# Editing a minibinder against a radical SAM protein

The target is a radical SAM protein from Enterobacteriaceae, possibly a single domain of it: MSEQLVTPENVTTKDGKINLLDLNRQQMREFFKDLGEKPFRADQVMKWMYHYCCDNFDEMTDINKVLRGKLKEVAEIRAPEVVEEQRSSDGTIKWAIAVGDQRVETVYIPEDDRATLCVSSQVGCALECKFCSTAQQGFNRNLRVSEIIGQVWRAAKIVGAAKSPVSAQSLT

The starting design is a 63-residue minibinder: EIMEFVITLIKEDDNGKKRIYEIIMYFDEDTFSKKYWEKVKENLFIIFFLREFSVKITIREKQ

The two are predicted to dock like this:
Amino acid sequence: MSEQLVTPENVTTKDGKINLLDLNRQQMREFFKDLGEKPFRADQVMKWMYHYCCDNFDEMTDINKVLRGKLKEVAEIRAPEVVEEQRSSDGTIKWAIAVGDQRVETVYIPEDDRATLCVSSQVGCALECKFCSTAQQGFNRNLRVSEIIGQVWRAAKIVGAAKSPVSAQSLT
Amino acid sequence: EIMEFVITLIKEDDNGKKRIYEIIMYFDEDTFSKKYWEKVKENLFIIFFLREFSVKITIREKQ
């Protein structure tokens, strides 16, 4: 039980690297402690990941080069890839997000003084034909934490780059 | 039954005007564990707290 909560299925990728987007703050701090680092280094990296939407350790210039090298060997910051984007005249953006060999949808809906992000929590959410027509259905599979967090991360990065400085910065 | 997970994010601009953002997920209560959703909730709270939002999270039955 506890081994599964700490080990591969929740936190480890196929190359034995840990996807930091799967970790909560306590797990991040423990990860850095296991590297021989002070736990505040976890908070430092989390700021790069989430405040600056950074997924490249080499861009984290307040982290020394030796530590960046260690991180590249054992970890990654990997949000699911956007494989399709559709923009509507009302500003709505729909993304198809690759999760394994399947896809989920993320939808950004801007309005005058607010915005909404609809995030997928499982593969196979479509209620009708997708349940019947998809032969390789992982539907009803819960998304990994990184796959949920990664949708938010992707939307924040895309909208922050595409919006006016005020609105986009407020969302990201 | 279908549950609605809503994160409401509020941040004031320099003029004191509040901007409101929502992140919405739907999930089937029968296929998700409470422990899984508590982990997701914790992660999202920390992420937006670090971005200096006021964060409110609501989980309720979809109507």
């Amino acid at each position: 039980m506890s081994e599964q909560l700490v080990t591969p299925e929740n936190v480890t990728t196929k190359d034995g690297k840990i996807n930091l987007l799967d970790l909560n703050r306590q797990q991040m701090r423990e990860f850095f402690k296991d590297l021989g680092e002070k736990p505040f280094r976890a908070d430092q990296v989390m700021k790069w990941m989430y405040h600056y939407c950074c997924d490249n350790f080499d861009e984290m210039t307040d982290i020394n080069k030796v530590l960046r090298g260690k991180l590249k060997e054992v970890a990654e910051i990997r949000a699911p890839e956007v494989v399709e984007e559709q923009r509507s005249s009302d500003g709505t953006i729909k993304w198809a997000i690759a999760v394994g060999d399947q896809r989920v949808e993320t939808v950004y809906i801007p309005e005058d003084d607010r915005a909404t992000l609809c995030v997928s929590s499982q593969v196979g959410c479509a209620l009708e034909c997708k349940f019947c027509s998809t032969a390789q259905q992982g539907f009803n599979r819960n998304l990994r934490v990184s796959e949920i967090i990664g949708q938010v991360w992707r939307a924040a990065k895309i909208v922050g780059a595409a919006k006016s400085p005020v609105s986009a910065q407020s969302l990201t | 039954e279908i549950m609605e997970f809503v994160i409401t994010l509020i941040k004031e601009d320099d003029n004191g005007k509040k901007r409101i953002y929502e992140i919405i997920m739907y999930f089937d209560e029968d296929t998700f564990s409470k422990k899984y959703w508590e982990k997701v909730k914790e992660n999202l709270f920390i992420i937006f707290f670090l971005r200096e939002f006021s964060v409110k999270i609501t989980i309720r039955e979809k109507q």

The binder's second strand pairs with the target strand around A115, L117 and V119. Its helix lies across a largely hydrophobic target surface formed by V145, I148, I149 and V152, and reaches target N24, M46, Y50 and H51.

All structures and outcomes here come from computation, not from measurements of binding. Each trial edits the template, the best design so far, and is compared with it.

## L44F/F48H

In the binder's helix, L44 rests on target I149 and F48 on target V152. What happens when they become phenylalanine and histidine?

Prediction: The ranking holds steady. H48 makes no lasting contact, while F44 spans target I148, I149 and V152, perhaps compensating.

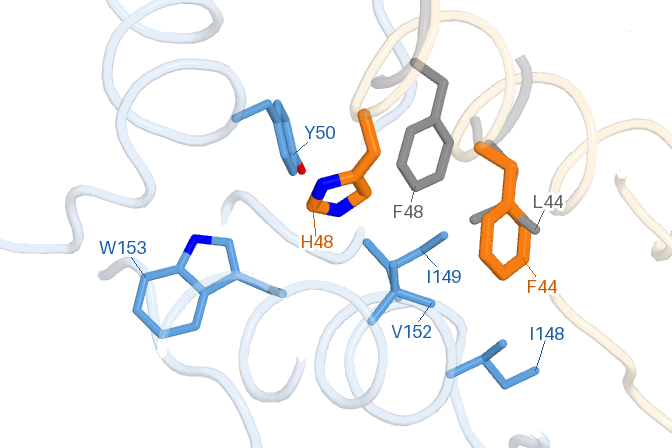
L44F/F48H near target I148, I149 and V152, with old side chains gray, new ones orange and target residues blue. In every panel, a dashed line is a polar contact in that particular model; only those that persist from model to model count as bonds in the text.

## K39R

Binder K39, in the helix, leans on target V145. How does another long, positive side chain fare?

Prediction: The edit is predicted to be harmless. R39 finds no stable partner, suggesting that the lysine's contact adds little.

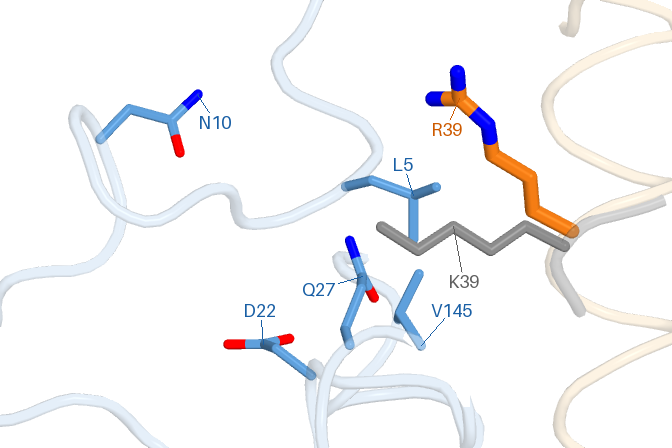
K39R near target D22, Q27 and V145.

## R19Y/N43W

Binder R19, in the pairing strand, grazes target D112 and D113, and N43, in the helix, meets target N24 and I149. What do two aromatics do here?

Prediction: Predicted affinity is about the same. Y19 lies against target D113, and W43 touches target L23, N24 and V145 but gives up I149.

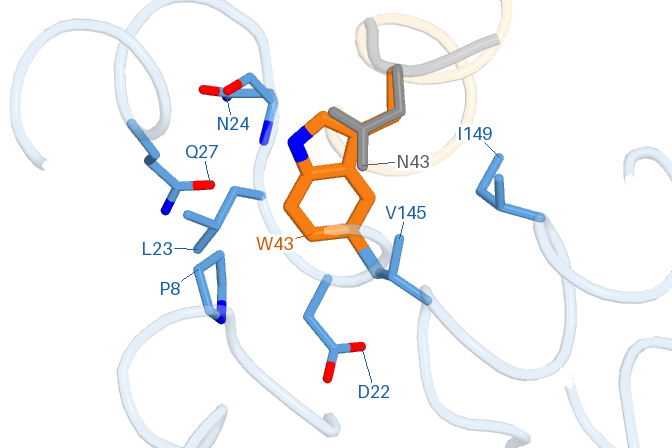
N43W near target L23, N24, V145 and I149.

## Y21F

Binder Y21 sits against target A115 in the strand pairing. Does removing its hydroxyl matter?

Prediction: The design ranks level with the template. F21 keeps target A115 and adds Y108, L117 and L171. The hydroxyl seems dispensable, and the extra contacts bring no evident benefit.

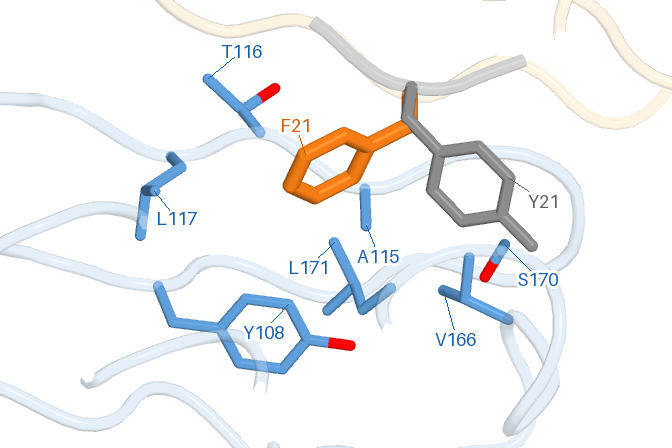
Y21F near target Y108, A115, L117 and L171.

## M25I/F32Y

Binder M25, in the strand, contacts target V119 and I148, while F32, in the following loop, covers target S121, Q122 and N142. What comes of a branched side chain and an added hydroxyl?

Prediction: There is neither a predicted gain nor a loss. I25 trades target I148 for S121, and Y32 hydrogen-bonds to target S121 and N142. Such bonds may do little more than replace those to water.

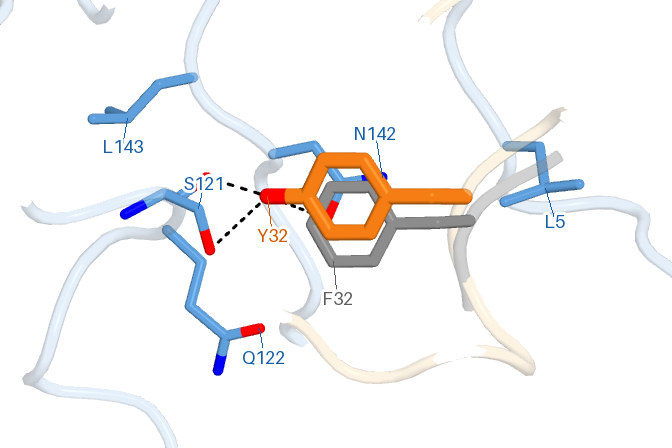
F32Y near target S121, Q122 and N142.

## R19L/Y36W

Binder R19 only brushes target D112 and D113, whereas Y36, in the helix, hydrogen-bonds to the backbone of target L143. How do leucine and tryptophan compare?

Prediction: The pair is predicted to be harmless. L19 has no steady partner. W36 loses the hydrogen bond but settles on target V145 and I148, possibly an even exchange.

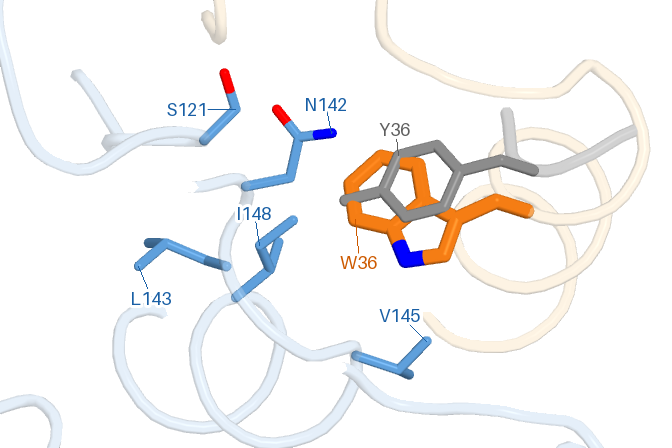
Y36W near target L143, V145 and I148.

## N43S

Binder N43 touches target N24 and I149. What if it shrinks to serine?

Prediction: The rank is essentially unchanged. S43 retains only target I149, so the asparagine's contact with target N24 appears to count for little.

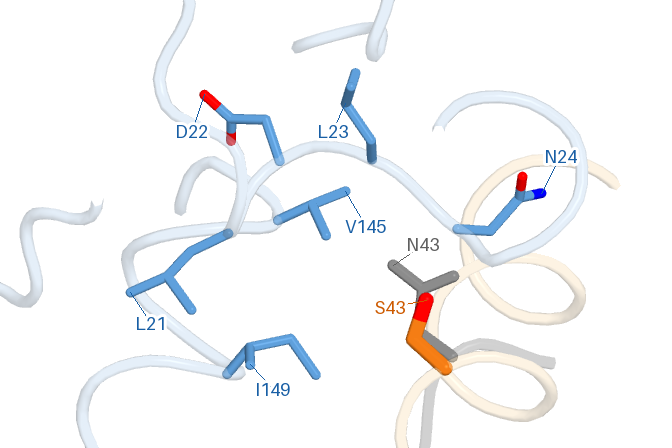
N43S near target N24 and I149.

## Y26Q

Binder Y26 hydrogen-bonds to target S121 through its backbone. What does glutamine do in its place?

Prediction: Predicted affinity stays put. Q26 makes the same bond, as expected for an interaction that does not use the side chain.

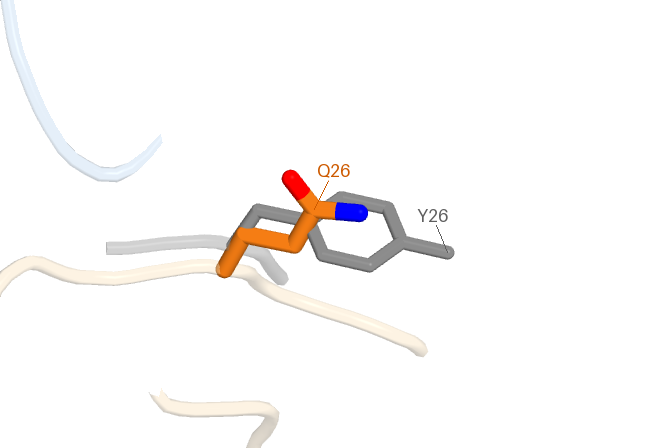
Y26Q, with no target residue close enough to be drawn.

## K39N/N43I

One helical turn apart, binder K39 touches target V145, and N43 touches target N24 and I149. How do asparagine and isoleucine perform there?

Prediction: The design ranks better and becomes the template. N39 hydrogen-bonds to target N24, and I43 nestles against target L23, N24 and I149. Isoleucine may fit this partly hydrophobic spot better than small serine or bulky tryptophan, though neither edit is tested alone.

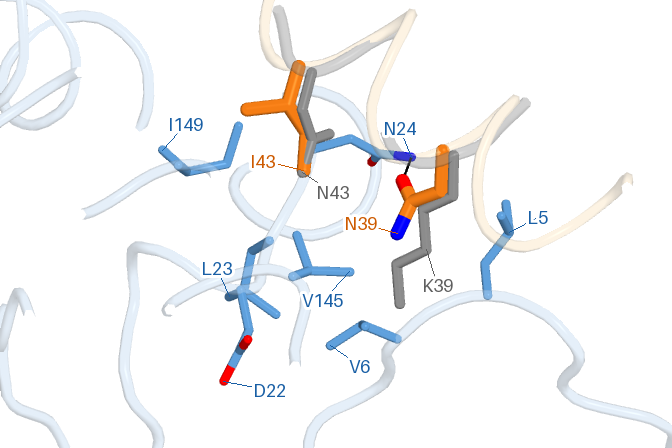
K39N/N43I near target L23, N24, V145 and I149.

## K11Q/E22F

Binder K11, in the first strand, has no steady target contact. Binder E22 forms a salt bridge with target R114 and backbone bonds with target A115 and L117. What follows from removing both charges?

Prediction: The ranking hardly moves. Q11 stays clear of the target, while F22 keeps the backbone bonds and lies on target R114 and T116. The salt bridge looks replaceable.

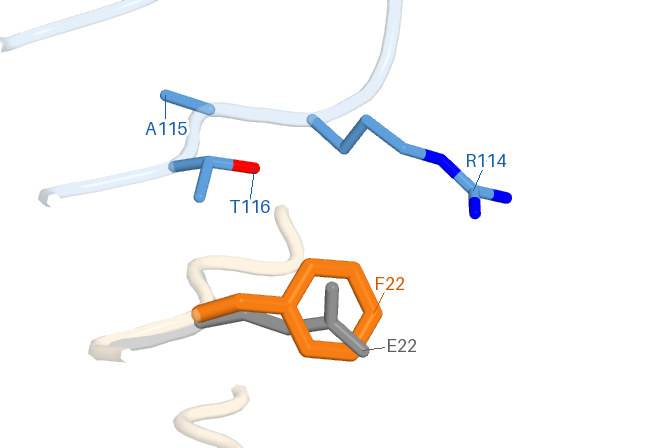
E22F near target R114, A115 and T116.

## M25F/L44F/L50R

Binder M25 contacts target V119, S121 and I148, L44 contacts target I149 and V152, and L50 rests on target M46. What do two rings and a charge bring?

Prediction: Predicted affinity is lower. F25 loses target S121, F44 keeps the same partners, and R50 leaves target M46 and merely skims H51. Since L44F was tolerated in an earlier pair, suspicion falls on crowding at 25 or lost hydrophobic contact at 50.

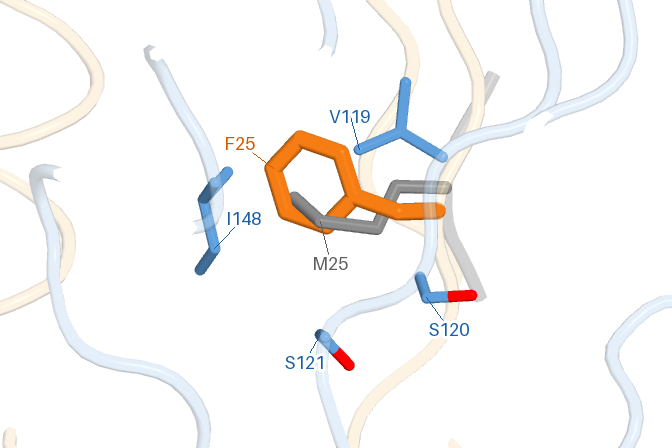
M25F near target V119, S121 and I148.

## I20T/F27W/R51P

Binder I20 makes backbone bonds with target D113 and A115, and F27 grazes target S121. Binder R51 lies on target Y50 and hydrogen-bonds to the backbones of target Y50 and H51. How do these three edits fare?

Prediction: Together they are predicted to be harmful. T20 keeps its bonds and adds target R114, and W27 remains marginal, but P51 loses all steady contact. Proline, which can also distort a helix, is a plausible but unproven cause.

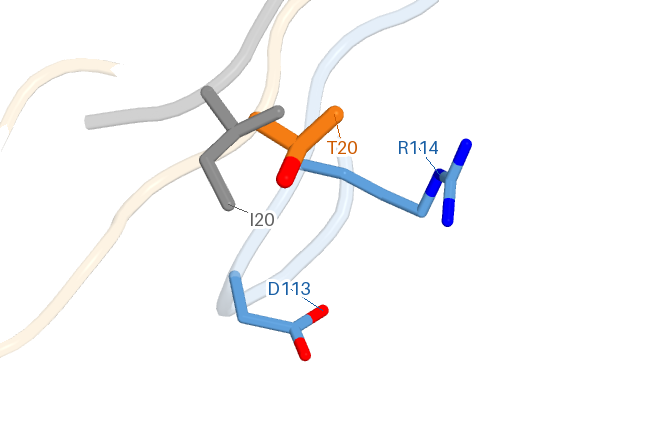
I20T near target D113 and R114.

## L50I

Binder L50, near the helix's end, rests on target M46. Does moving the side chain's branch point matter?

Prediction: This is a predicted gain, and the edit joins the template. I50 keeps target M46 and adds H51. Branching nearer the backbone probably fits the space between them more closely.

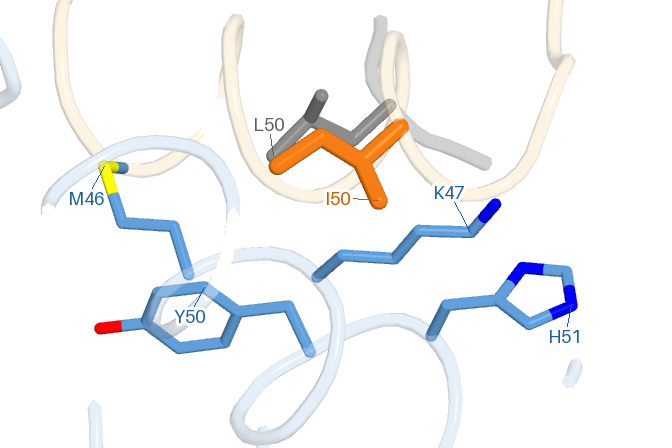
L50I near target M46, Y50 and H51.

## M3I/E22D/T31G

Binder M3 has no steady target contact, and E22 pairs through its backbone with target A115 and L117. In the loop, binder T31 bonds to target N142 by both backbone and side chain. What is the effect of editing all three?

Prediction: The design ranks worse. I3 stays off the interface, and D22 keeps the pairing and forms a salt bridge with target R114. G31 retains only its backbone bond, and binder F32 also loses target N142. Glycine may loosen the loop, though its effect is not isolated.

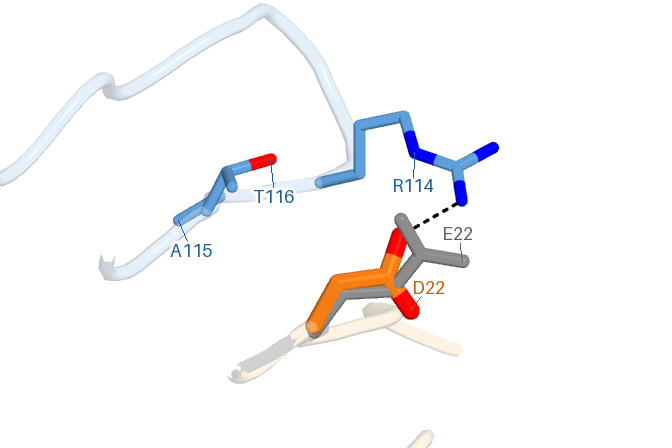
E22D near target R114, A115 and T116.

## I24V/N39R/I47M

Binder I24 touches target T116 and pairs with target L117 and V119. In the helix, binder N39 hydrogen-bonds to target N24, and I47 contacts target Y50 and I149. What results from one shorter side chain and two longer ones?

Prediction: Predicted affinity is higher, and all three edits are carried forward. V24 keeps the pairing but lets go of target T116. R39 bonds to the backbone of target D22 and leans on target V145, while M47 contacts target Y50 and V152. Flexible methionine may suit that surface, but credit belongs to the set. Arginine at 39 made no difference on the starting design, so any benefit from it probably depends on its neighbors.

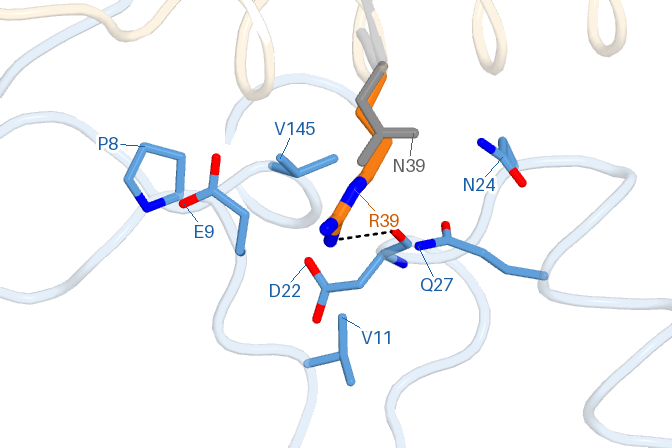
N39R near target D22, N24 and V145.

## E22P/I50F

Binder E22 has its salt bridge to target R114 and backbone bonds to target A115 and L117. Binder I50 sits among target M46, Y50 and H51. How do proline and phenylalanine compare?

Prediction: The result is a predicted loss. P22 lacks both the charge and a backbone NH, and loses the salt bridge and the bond to target A115. F50 keeps target M46, adds K47 and bonds to H51 through its backbone, but leaves Y50. Weaker strand pairing or a poorly fitting ring could be responsible.

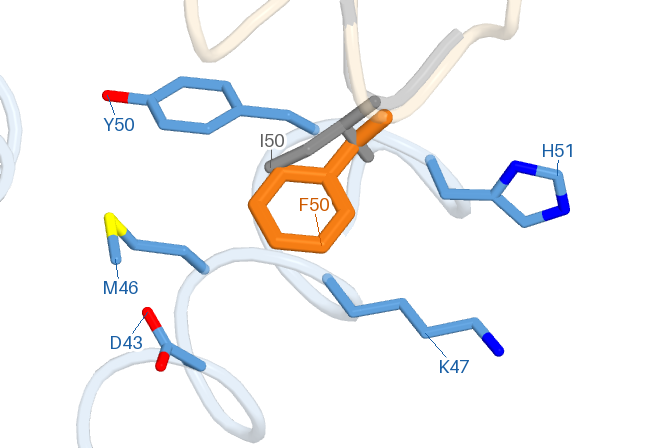
I50F near target M46, K47, Y50 and H51.

## I20T/Y21L/E22D

Along the binder's strand, I20 pairs with target D113 and A115, Y21 touches target A115, and E22 bonds to target R114, A115 and L117. What happens when all three are replaced?

Prediction: The design ranks alongside the template. The backbone bonds and salt bridge persist, T20 adds target R114, and L21 adds target T116. This tolerance suggests that the earlier losses involving I20T and E22D came from their companion edits.

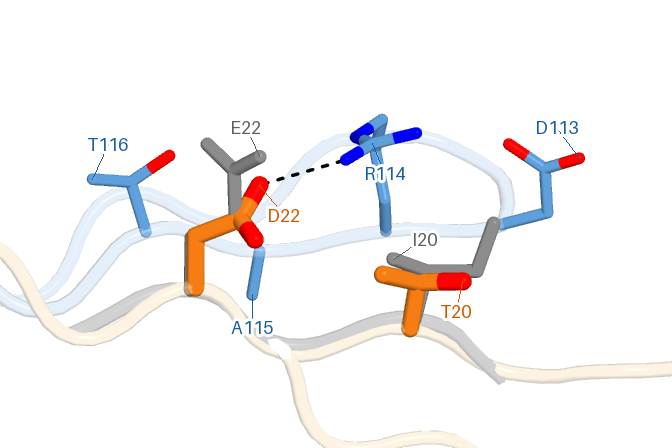
I20T/E22D near target D113, R114, A115 and T116.

## V40F

Binder V40, in the helix, sits on target V145 and I148. How does a larger hydrophobic side chain do?

Prediction: The design ranks far worse. F40 touches target I148 and I149 but loses V145. Further along the helix, binder I43 loses target D22 and binder I50 loses target Y50. The ring is probably too big for the spot and shifts the helix.

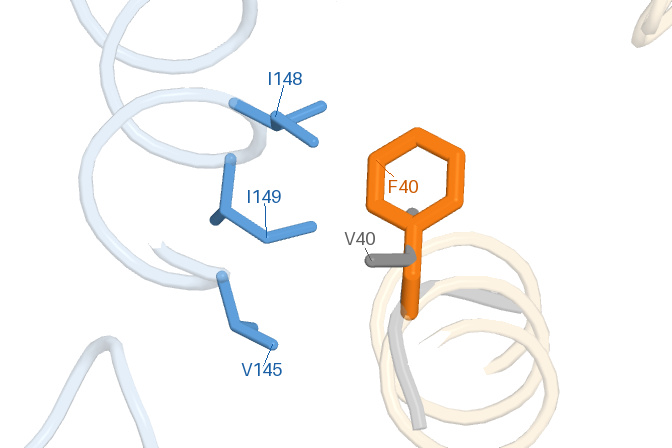
V40F near target V145, I148 and I149.

## What the predictions favor

The best design carries I24V, K39R, N43I, I47M and L50I. It ranks far better than the start, and its interface is modelled with confidence.

Its sequence is: EIMEFVITLIKEDDNGKKRIYEIVMYFDEDTFSKKYWERVKEILFIMFFIREFSVKITIREKQ

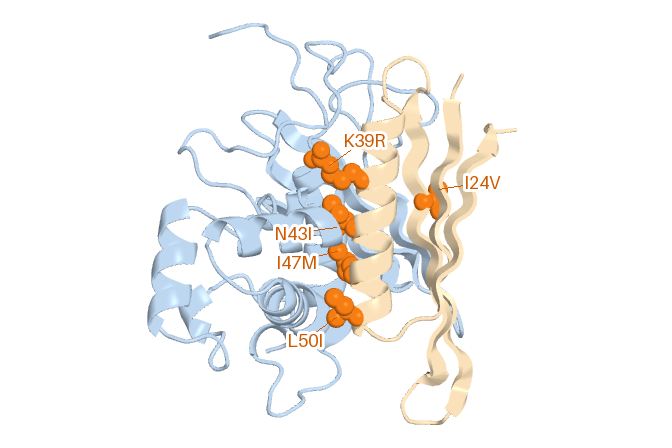
The final complex, with the target pale blue, the binder pale orange and side chains that differ from the start as orange spheres.

The predictions favor a binder strand whose positions 20, 22, 24 and 26 make backbone bonds along the target from D113 to S121. Side chains here are fairly interchangeable, but proline at 22 removes part of the pairing and is best avoided.

On the binder's helix, they favor hydrophobic side chains of modest size: valine at 40 against target V145 and I148, isoleucine at 43 against target L23 and I149, methionine at 47 against target Y50 and V152, and isoleucine at 50 against target M46 and H51. Arginines at 39 and 51 reach exposed target backbone, and threonine at 31 holds the loop to target N142. Only positions 40 and 50 have single edits that move the ranking, so the other preferences are less certain.

The clearest thing to avoid is a bulky ring at 40. Phenylalanine at 25, glycine at 31, arginine or phenylalanine at 50, and proline at 51 also appear in predicted losses, though always alongside other edits.